Scientist: A tryptophan in one of the helices marks this site on our target, a winged helix domain-containing protein from Paracoccaceae. The binder is a nanobody, and both chains are numbered sequentially, without an antibody scheme.

Target: MGKPQTWDRVIWTQISTDGTIGKFTTTAGETWALRALIAAGNEGLRPTDGAEGRFALLVEKLRALGVQIDSTSQAAGANVRTGFRLMGTVERFR

Starting nanobody: QVQLVESGGGLVQAEGSLRLSCLVSGDVFDVLAIGWYRQAPGKQREFVARIILGTLLDYADSVRGRFTISKDNSKKTLYLQMGSLQPEDTAVYYCRLKTSREYWGQGTQVTVSS

Modelled complex:
């Protein structure tokens, strides 16, 4: 999975669901995952085609930075799909 | 100026297939997502399928396994291959491109008869 070279060490502002304002800094991989969640919006993102494990690792790194991300599980026949949705709002600071 | 033009809609029997195309014209930069939404009469527009950051495929649960999204960057065209169509798939299908702005096509009608 490729990372955008211009998105390393990006600083973000987060407004948490309780109104708390914070800042955090992402590596290129974390930025990519965060941008994917932003692009997915309220519908959430359910990665497919072999991306599930890699995306889940990046979500855990974002959570360690304090980013609020909700997880859901959905049965899809014999398989379980994990969805991710960004909670609150984030915006690039610089 | 960015324009999106859908095509490939039509009338099809249940269990049939259709392939929709969306031609993207104009210069587009920093694409976050490109995908398909649909709106049935009297309902709100709903997500169908999209490609996020050029690589992640994302499908609504109602279409996963039946629909396949793909793109051909050299032709600037997004595709939706729709299989195992059912009457509840009847809708106007819209192409959506998200950058810093949001662009929509005019839509193409898909009608699935029982």
């Amino acid at each position: 999975m490729g990372k955008p070279q211009t998105w390393d060490r990006v600083i973000w502002t987060q407004i948490s669901t309780d109104g708390t304002i914070g800042k955090f800094t992402t590596t290129a991989g974390e930025t990519w995952a965060l941008r994917a969640l932003i692009a997915a919006g309220n519908e959430g993102l359910r990665p497919t085609d072999g991306a599930e494990g890699r995306f889940a690792l990046l979500v855990e790194k974002l959570r360690a930075l304090g980013v609020q991300i909700d997880s859901t599980s959905q049965a899809a026949g014999a398989n379980v799909r994990t969805g991710f949705r960004l909670m609150g709002t984030v915006e690039r600071f610089r | 100026q960015v324009q999106l033009v859908e095509s490939g809609g039509g009338l099809v029997q249940a269990e049939g297939s259709l392939r929709l195309s969306c031609l993207v014209s104009g210069d587009v930069f920093d694409v976050l997502a490109i995908g398909w939404y649909r709106q049935a009469p009297g309902k709100q527009r709903e997500f169908v399928a999209r490609i996020i950051l050029g690589t992640l495929l994302d499908y609504a649960d109602s279409v996963r396994g039946r629909f396949t999204i793909s793109k051909d960057n050299s032709k600037k065209t997004l595709y939706l291959q729709m299989g195992s169509l059912q009457p509840e798939d009847t809708a106007v299908y819209y192409c959506r491109l998200k950058t810093s702005r949001e662009y929509w096509g005019q839509g193409t009608q898909v009608t699935v008869s029982s």

Colleague: All structures and binding changes here are computed, and none has been checked by measurement. Swaps are always in the binder, and each mutant is compared with the reference, the best design so far.

Scientist: What does Arg50Gln/Ile52Val/Leu56Ala do in CDR2?

Colleague: Arg50 hydrogen-bonds to the target's Ala40 and Gly44 backbone and forms a salt bridge with its Glu43. Ile52 rests on target Ala36 and Ala40, and Leu56 on target Trp32, Leu45 and Phe55. Predicted affinity decreases sharply. No reliable complex emerges, perhaps because three shorter side chains give up polar anchoring and hydrophobic contact together.

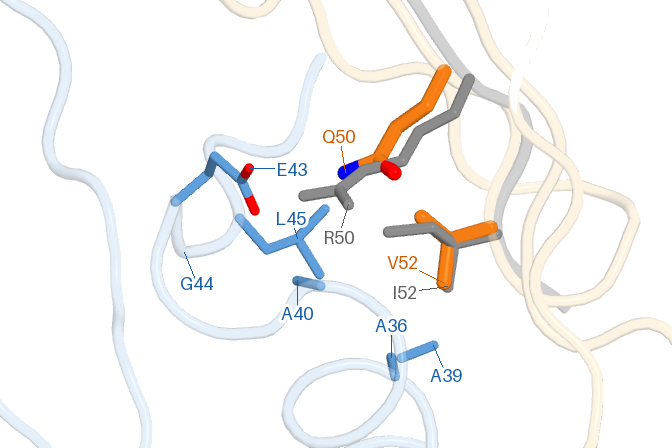
Arg50Gln and Ile52Val near target Ala36, Ala40, Glu43 and Gly44, with old side chains gray, new ones orange and target residues blue. These views use one predicted model apiece and draw its polar contacts as dashes; the text follows the consensus of the predictions, so the two can differ.

Scientist: And Leu32Trp/Ile52Leu? Leu32, in CDR1, only grazes target Arg35 and Ala39, while Ile52 covers the two helix alanines.

Colleague: The pair is predicted to be harmful. The new tryptophan lies against target Arg35, Ile38 and Ala39, and Leu52 shifts to target Leu45. These contacts don't explain the loss.

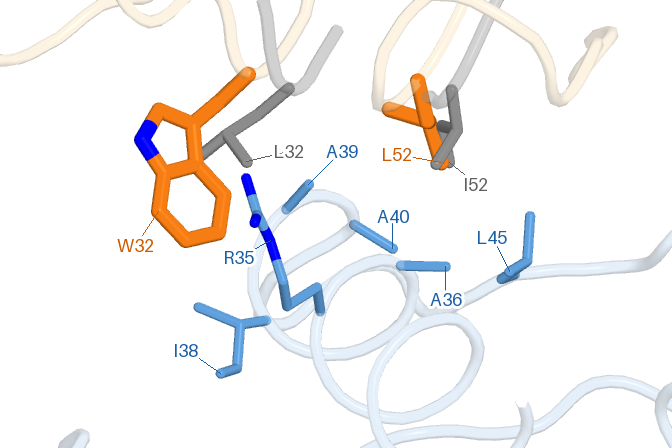
Ile52Leu and Leu32Trp beside target Arg35, Ile38, Ala39 and Leu45.

Scientist: Leu32Ile/Leu57Ala changes that same light contact, plus a CDR2 residue whose backbone bonds to target Thr48.

Colleague: It is expected to hurt. Ile32 meets target Ala39, but Ala57 loses the hydrogen bond. Alanine has the same backbone groups, so the loop may sit differently.

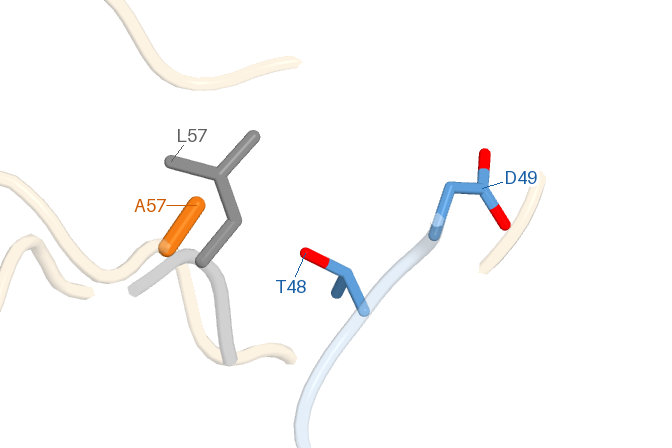
Leu57Ala near target Thr48 and Asp49.

Scientist: How about Asp30Ser/Leu57Trp/Tyr59Arg?

Colleague: Asp30, in CDR1, forms a salt bridge with target Arg35. Leu57 bonds to target Thr48, which Tyr59 brushes. Predicted affinity decreases. Trp57 bonds to that threonine, and Arg59 reaches target Asp49 and Arg81, but Ser30 holds nothing steadily. The lost charge pair may outweigh the gains.

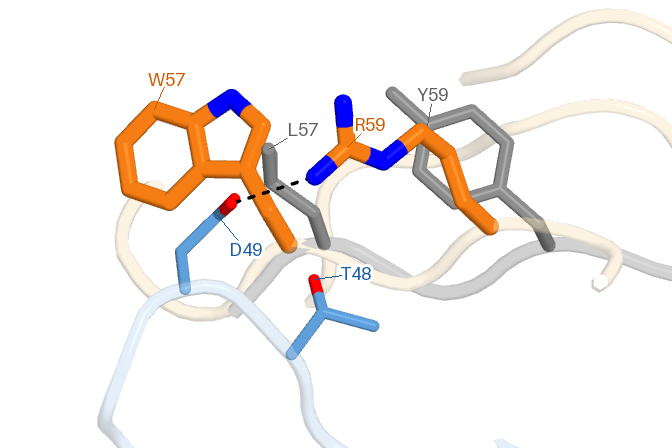
Leu57Trp and Tyr59Arg near target Thr48 and Asp49.

Scientist: Asp30Asn/Thr55Asp alters Arg35's partner on the binder, along with a threonine that skims target Trp32.

Colleague: That is predicted to be harmful. Asparagine has aspartate's shape without its charge, and makes no lasting contact, suggesting the charge matters. Asp55 adds little, and the binder's Leu53 leaves target Trp32.

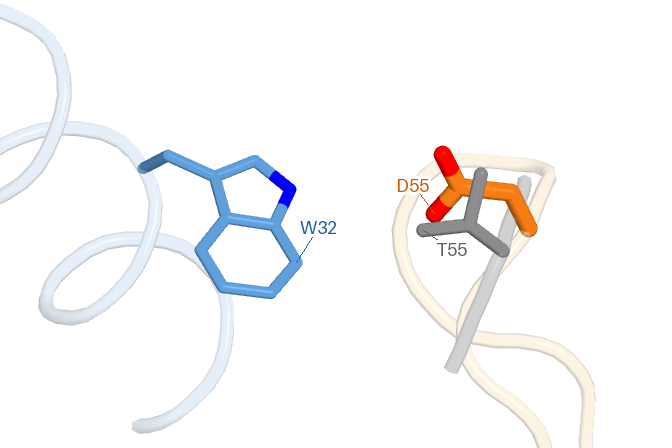
Thr55Asp beside target Trp32.

Scientist: What about Asp30Gly/Leu32Thr/Asp58Gly?

Colleague: Besides the salt bridge and Leu32's light touch on the target helix, this involves Asp58, which leans on target Leu45. Predicted affinity decreases steeply, with no dependable placement of the binder. Two glycines remove contacting side chains and could loosen both loops.

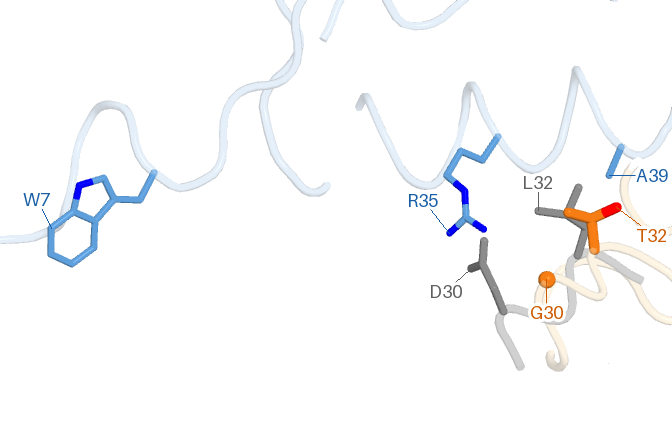
Leu32Thr and Asp30Gly near target Trp7, Arg35 and Ala39.

Scientist: Take Asp30Gly/Ile52Val/Thr55Asp. The old residues meet target Arg35, the two alanines and, faintly, Trp32, respectively.

Colleague: This is expected to hurt badly. The binding arrangement is uncertain, though losing the charge pair while trimming the hydrophobic contact is a plausible cause.

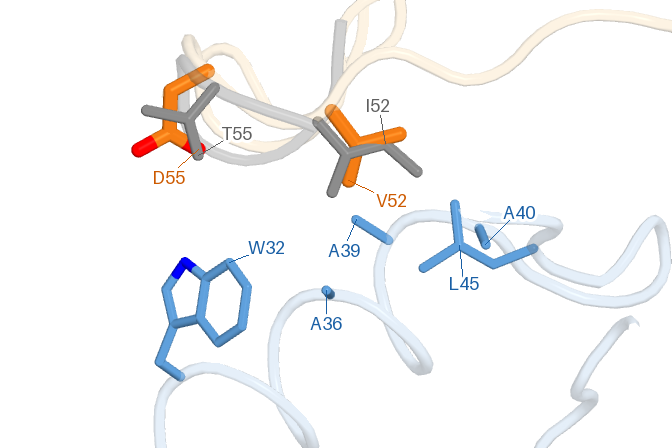
Ile52Val and Thr55Asp near target Trp32, Ala36 and Ala40.

Scientist: And Leu56Pro/Leu57Gln/Tyr59Arg?

Colleague: Leu56 occupies the target's hydrophobic patch of Trp32, Leu45 and Phe55, while the other two adjoin target Thr48. A large decrease in affinity is predicted, and no convincing complex forms. Proline restricts the backbone and has less reach than leucine, so it may disturb this whole stretch.

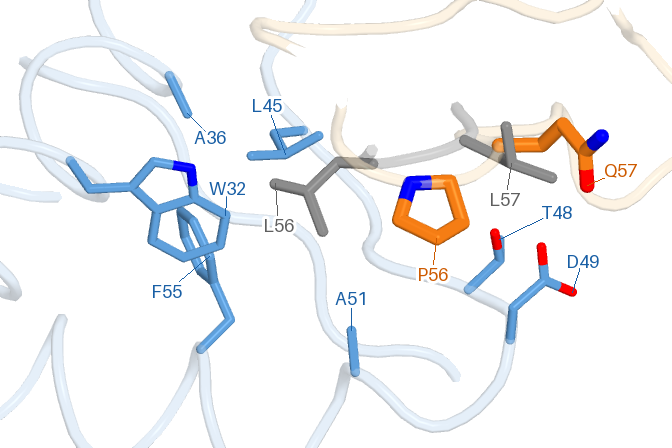
Leu56Pro and Leu57Gln near target Trp32, Leu45, Thr48 and Phe55.

Scientist: Leu32Ile/Leu57Tyr returns to the light helix contact and the backbone bond with target Thr48.

Colleague: It is predicted to be harmful. Tyr57 keeps the bond, Ile32 meets target Ala39, and the binder's Asp61 gains a salt bridge with target Arg46. Nothing there accounts for the decline.

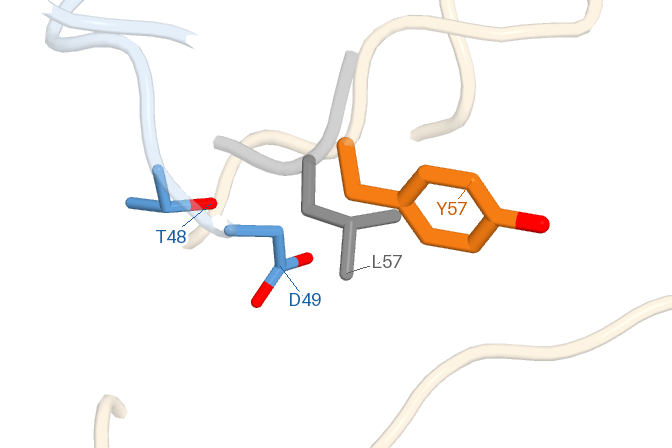
Leu57Tyr near target Thr48 and Asp49.

Scientist: What happens with Arg50His/Leu53Ile/Leu57Ile?

Colleague: Arg50 grips the target around Ala40, Glu43 and Gly44. Leu53 lies on target Trp32, Arg35 and Ala36, and Leu57 bonds to target Thr48. Predicted affinity decreases greatly, leaving no trustworthy pose. Histidine is shorter than arginine and mostly neutral, so it probably cannot make the same bonds, though the isoleucines may contribute.

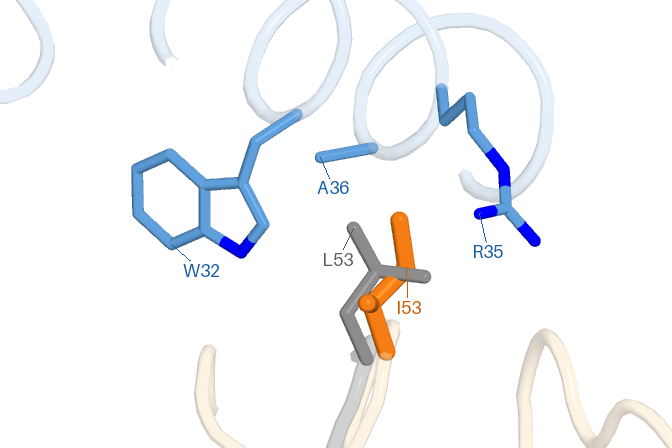
Leu53Ile beside target Trp32, Arg35 and Ala36.

Scientist: Now Leu32Trp/Leu53Gln/Tyr59Phe. Leu32 and Tyr59 hardly reach the target, while Leu53 lies along its helix.

Colleague: This mutant is predicted to be helpful and becomes the reference, with all three swaps. The binder's Trp32 covers target Arg35, Ile38 and Ala39. Gln53 still packs against target Trp32 and Arg35, and now hydrogen-bonds to the former's backbone and to the arginine. Phe59 remains peripheral. Leu56 picks up target Pro47, although Ile52 leaves target Ala40 and Asp61 loses its salt bridge with target Arg81. Glutamine's amide likely suits the helix's polar groups, but no swap earns sole credit, and the tryptophan also appears in the earlier pair expected to hurt.

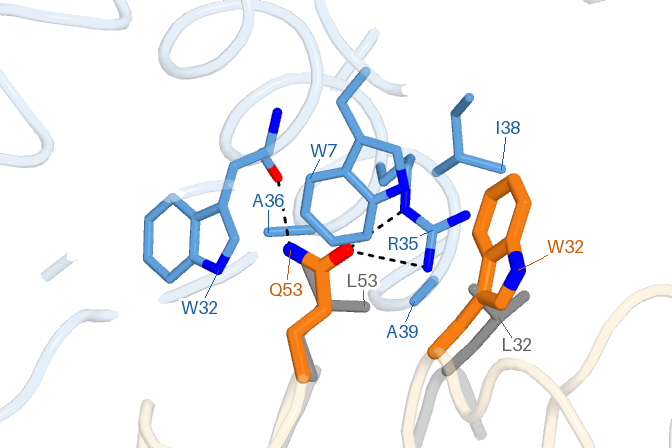
Leu53Gln and Leu32Trp against target Trp32, Arg35, Ile38 and Ala39.

Scientist: From there, what does Trp32His/Arg50Tyr/Leu57Pro do?

Colleague: It replaces the ring on the target helix, the arginine bonded to target Ala40 and Gly44, and the leucine near target Thr48. It is expected to hurt severely, and the binder finds no clear position. Histidine covers less surface, tyrosine cannot copy arginine's bonding, and proline lacks a backbone NH. Any could matter.

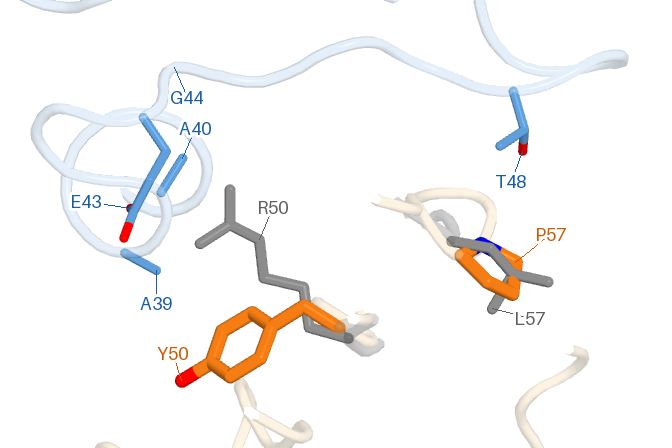
Arg50Tyr and Leu57Pro, overlaid on the reference pose, near target Ala40, Gly44 and Thr48.

Scientist: And Ile52Leu/Arg96Val? Ile52 now touches target Ala36 and Leu45, and Arg96, in CDR3, just brushes target Ala39.

Colleague: Predicted affinity increases, so both swaps enter the reference. Leu52 spans target Ala39 and Leu45, and Val96 makes no steady contact. The binder's Lys98 now bonds to the Ala39 backbone, while Gln53 adds contact with target Ala36 and another hydrogen bond to target Trp32. Removing the long arginine may let the loops settle closer. Ile52Leu is also in that unfavorable earlier pair, so its value may depend on its neighbors.

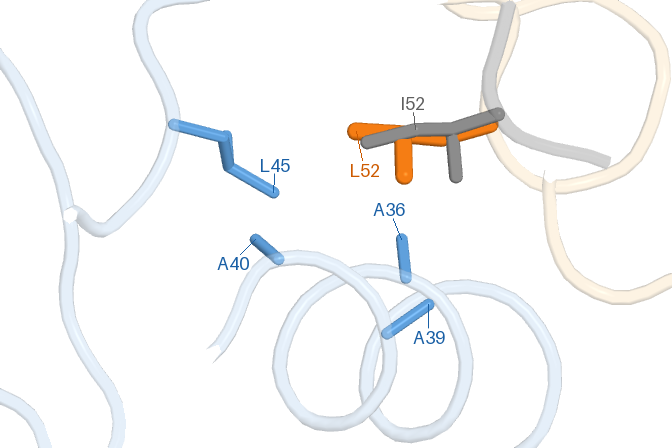
Ile52Leu among target Ala36, Ala39, Ala40 and Leu45.

Scientist: What of Asp30Leu/Leu56Phe?

Colleague: Asp30 still pairs with target Arg35, and Leu56 sits among target Trp32, Leu45, Pro47 and Phe55. The mutant is predicted to be very harmful, with no credible pose. Leucine cannot form the salt bridge, and a rigid ring may crowd the patch.

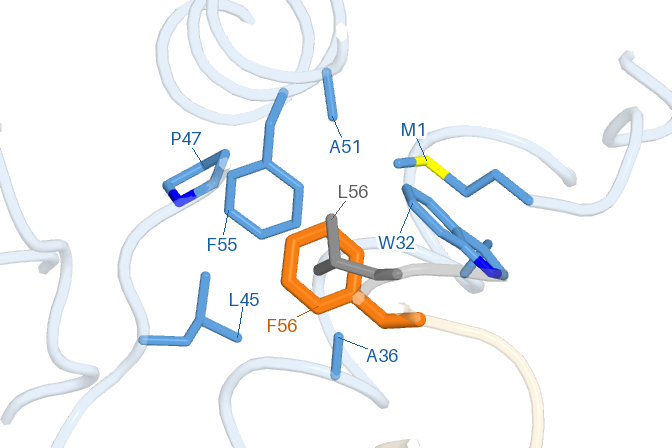
Leu56Phe near target Trp32, Leu45, Pro47 and Phe55.

Scientist: Arg50Gln/Leu56Phe changes that patch leucine and the arginine bonded to the target's Ala40 and Gly44 backbone.

Colleague: Again, predicted affinity decreases sharply and the complex is unresolved. Glutamine can donate hydrogen bonds but may fall short of that backbone. The phenylalanine's share can't be separated.

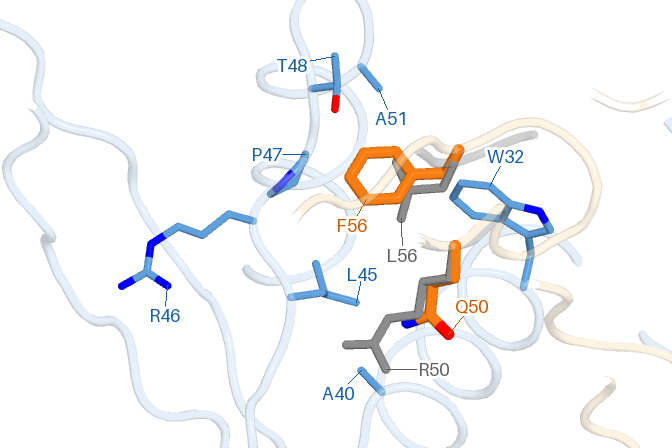
Leu56Phe and Arg50Gln, overlaid on the reference pose, near target Trp32, Ala40 and Leu45.

Scientist: And Arg50Leu/Leu56Val, at the same two contacts?

Colleague: That is expected to hurt greatly, without yielding a reliable pose. Leucine's side chain offers no hydrogen bonds, and valine probably reaches less of the patch.

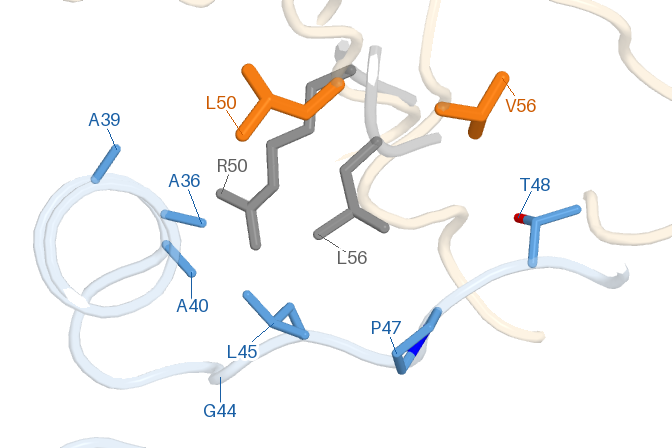
Leu56Val and Arg50Leu, overlaid on the reference pose, near target Ala40, Gly44, Leu45 and Pro47.

Scientist: How does Asp30Ser/Leu57Tyr/Asp58Gln fare?

Colleague: Asp30 pairs with target Arg35, and Leu57 now only skims the target from Arg46 to Thr48. Asp58 rests on target Leu45 and bonds to the Arg46 backbone. The mutant is predicted to be strongly harmful. Gln58 keeps both contacts and Tyr57 bonds to target Thr48, but Ser30 scarcely reaches the arginine. Gln53 loses its bond to that arginine too, and Leu56 leaves target Leu45 and Pro47. The salt bridge may help hold these neighboring contacts in place.

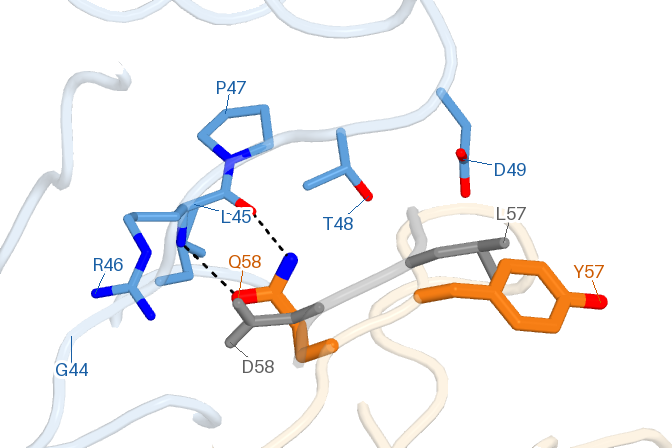
Asp58Gln and Leu57Tyr along target Leu45, Arg46 and Thr48.

Scientist: Leu52Ser/Leu56Met replaces the leucine across target Ala39 and Leu45, and the one in the hydrophobic patch.

Colleague: Predicted affinity decreases a great deal. Met56 keeps the patch contacts and adds target Ala51, but Ser52 only grazes the surface. Arg50 loses its bond to target Ala40, and Gln53 loses bonds to target Trp32 and Arg35. Small, polar serine probably leaves a gap, which the binder's new Tyr37 contact with target Glu43 doesn't offset.

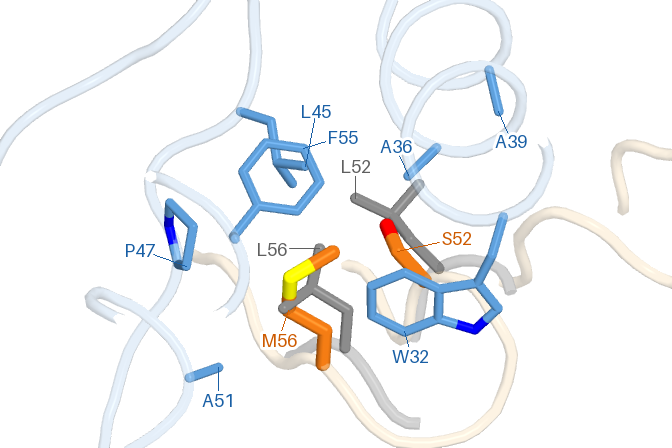
Leu56Met and Leu52Ser near target Trp32, Ala39, Leu45 and Ala51.

Scientist: What about Arg50Val/Leu52Ala? Those residues hold the target's Ala40 and Gly44 backbone and cover its Ala39 and Leu45.

Colleague: The pair is expected to hurt badly. No well-defined complex appears, plausibly because both hydrogen bonding and hydrophobic bulk are lost.

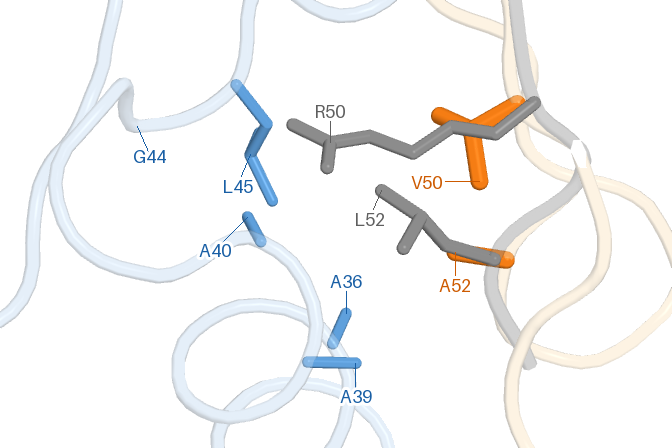
Arg50Val and Leu52Ala, overlaid on the reference pose, near target Ala39, Ala40, Gly44 and Leu45.

Scientist: Which design comes out best overall?

Colleague: The one with Leu32Trp/Ile52Leu/Leu53Gln/Tyr59Phe/Arg96Val. Its predicted affinity is far above the start's, and its interface is modelled with confidence.

Final nanobody: QVQLVESGGGLVQAEGSLRLSCLVSGDVFDVWAIGWYRQAPGKQREFVARILQGTLLDFADSVRGRFTISKDNSKKTLYLQMGSLQPEDTAVYYCVLKTSREYWGQGTQVTVSS

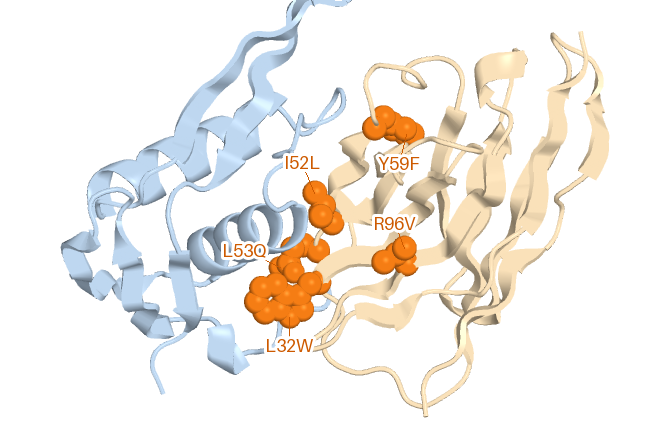
The final complex, with the target pale blue, the binder pale orange and side chains that differ from the start as orange spheres.

Scientist: So what does this target want from a binder?

Colleague: The predictions favor three binder residues around target Arg35: an acidic Asp30 for the salt bridge, a broad aromatic Trp32 for packing, and Gln53 for packing plus hydrogen bonds. They favor Arg50 as a long donor to the target backbone, and leucines at 52 and 56 for the hydrophobic surface around target Leu45. The binder's Asp58 and Lys98 add bonds to the target backbone.

They disfavor neutralizing position 30, replacing Arg50, shrinking 52 or 56, and putting proline in CDR2. Extra contacts from 57 or 59 don't rescue a mutant that loses the Asp30 salt bridge. Since every mutant combines swaps, these preferences are inferred from patterns across them.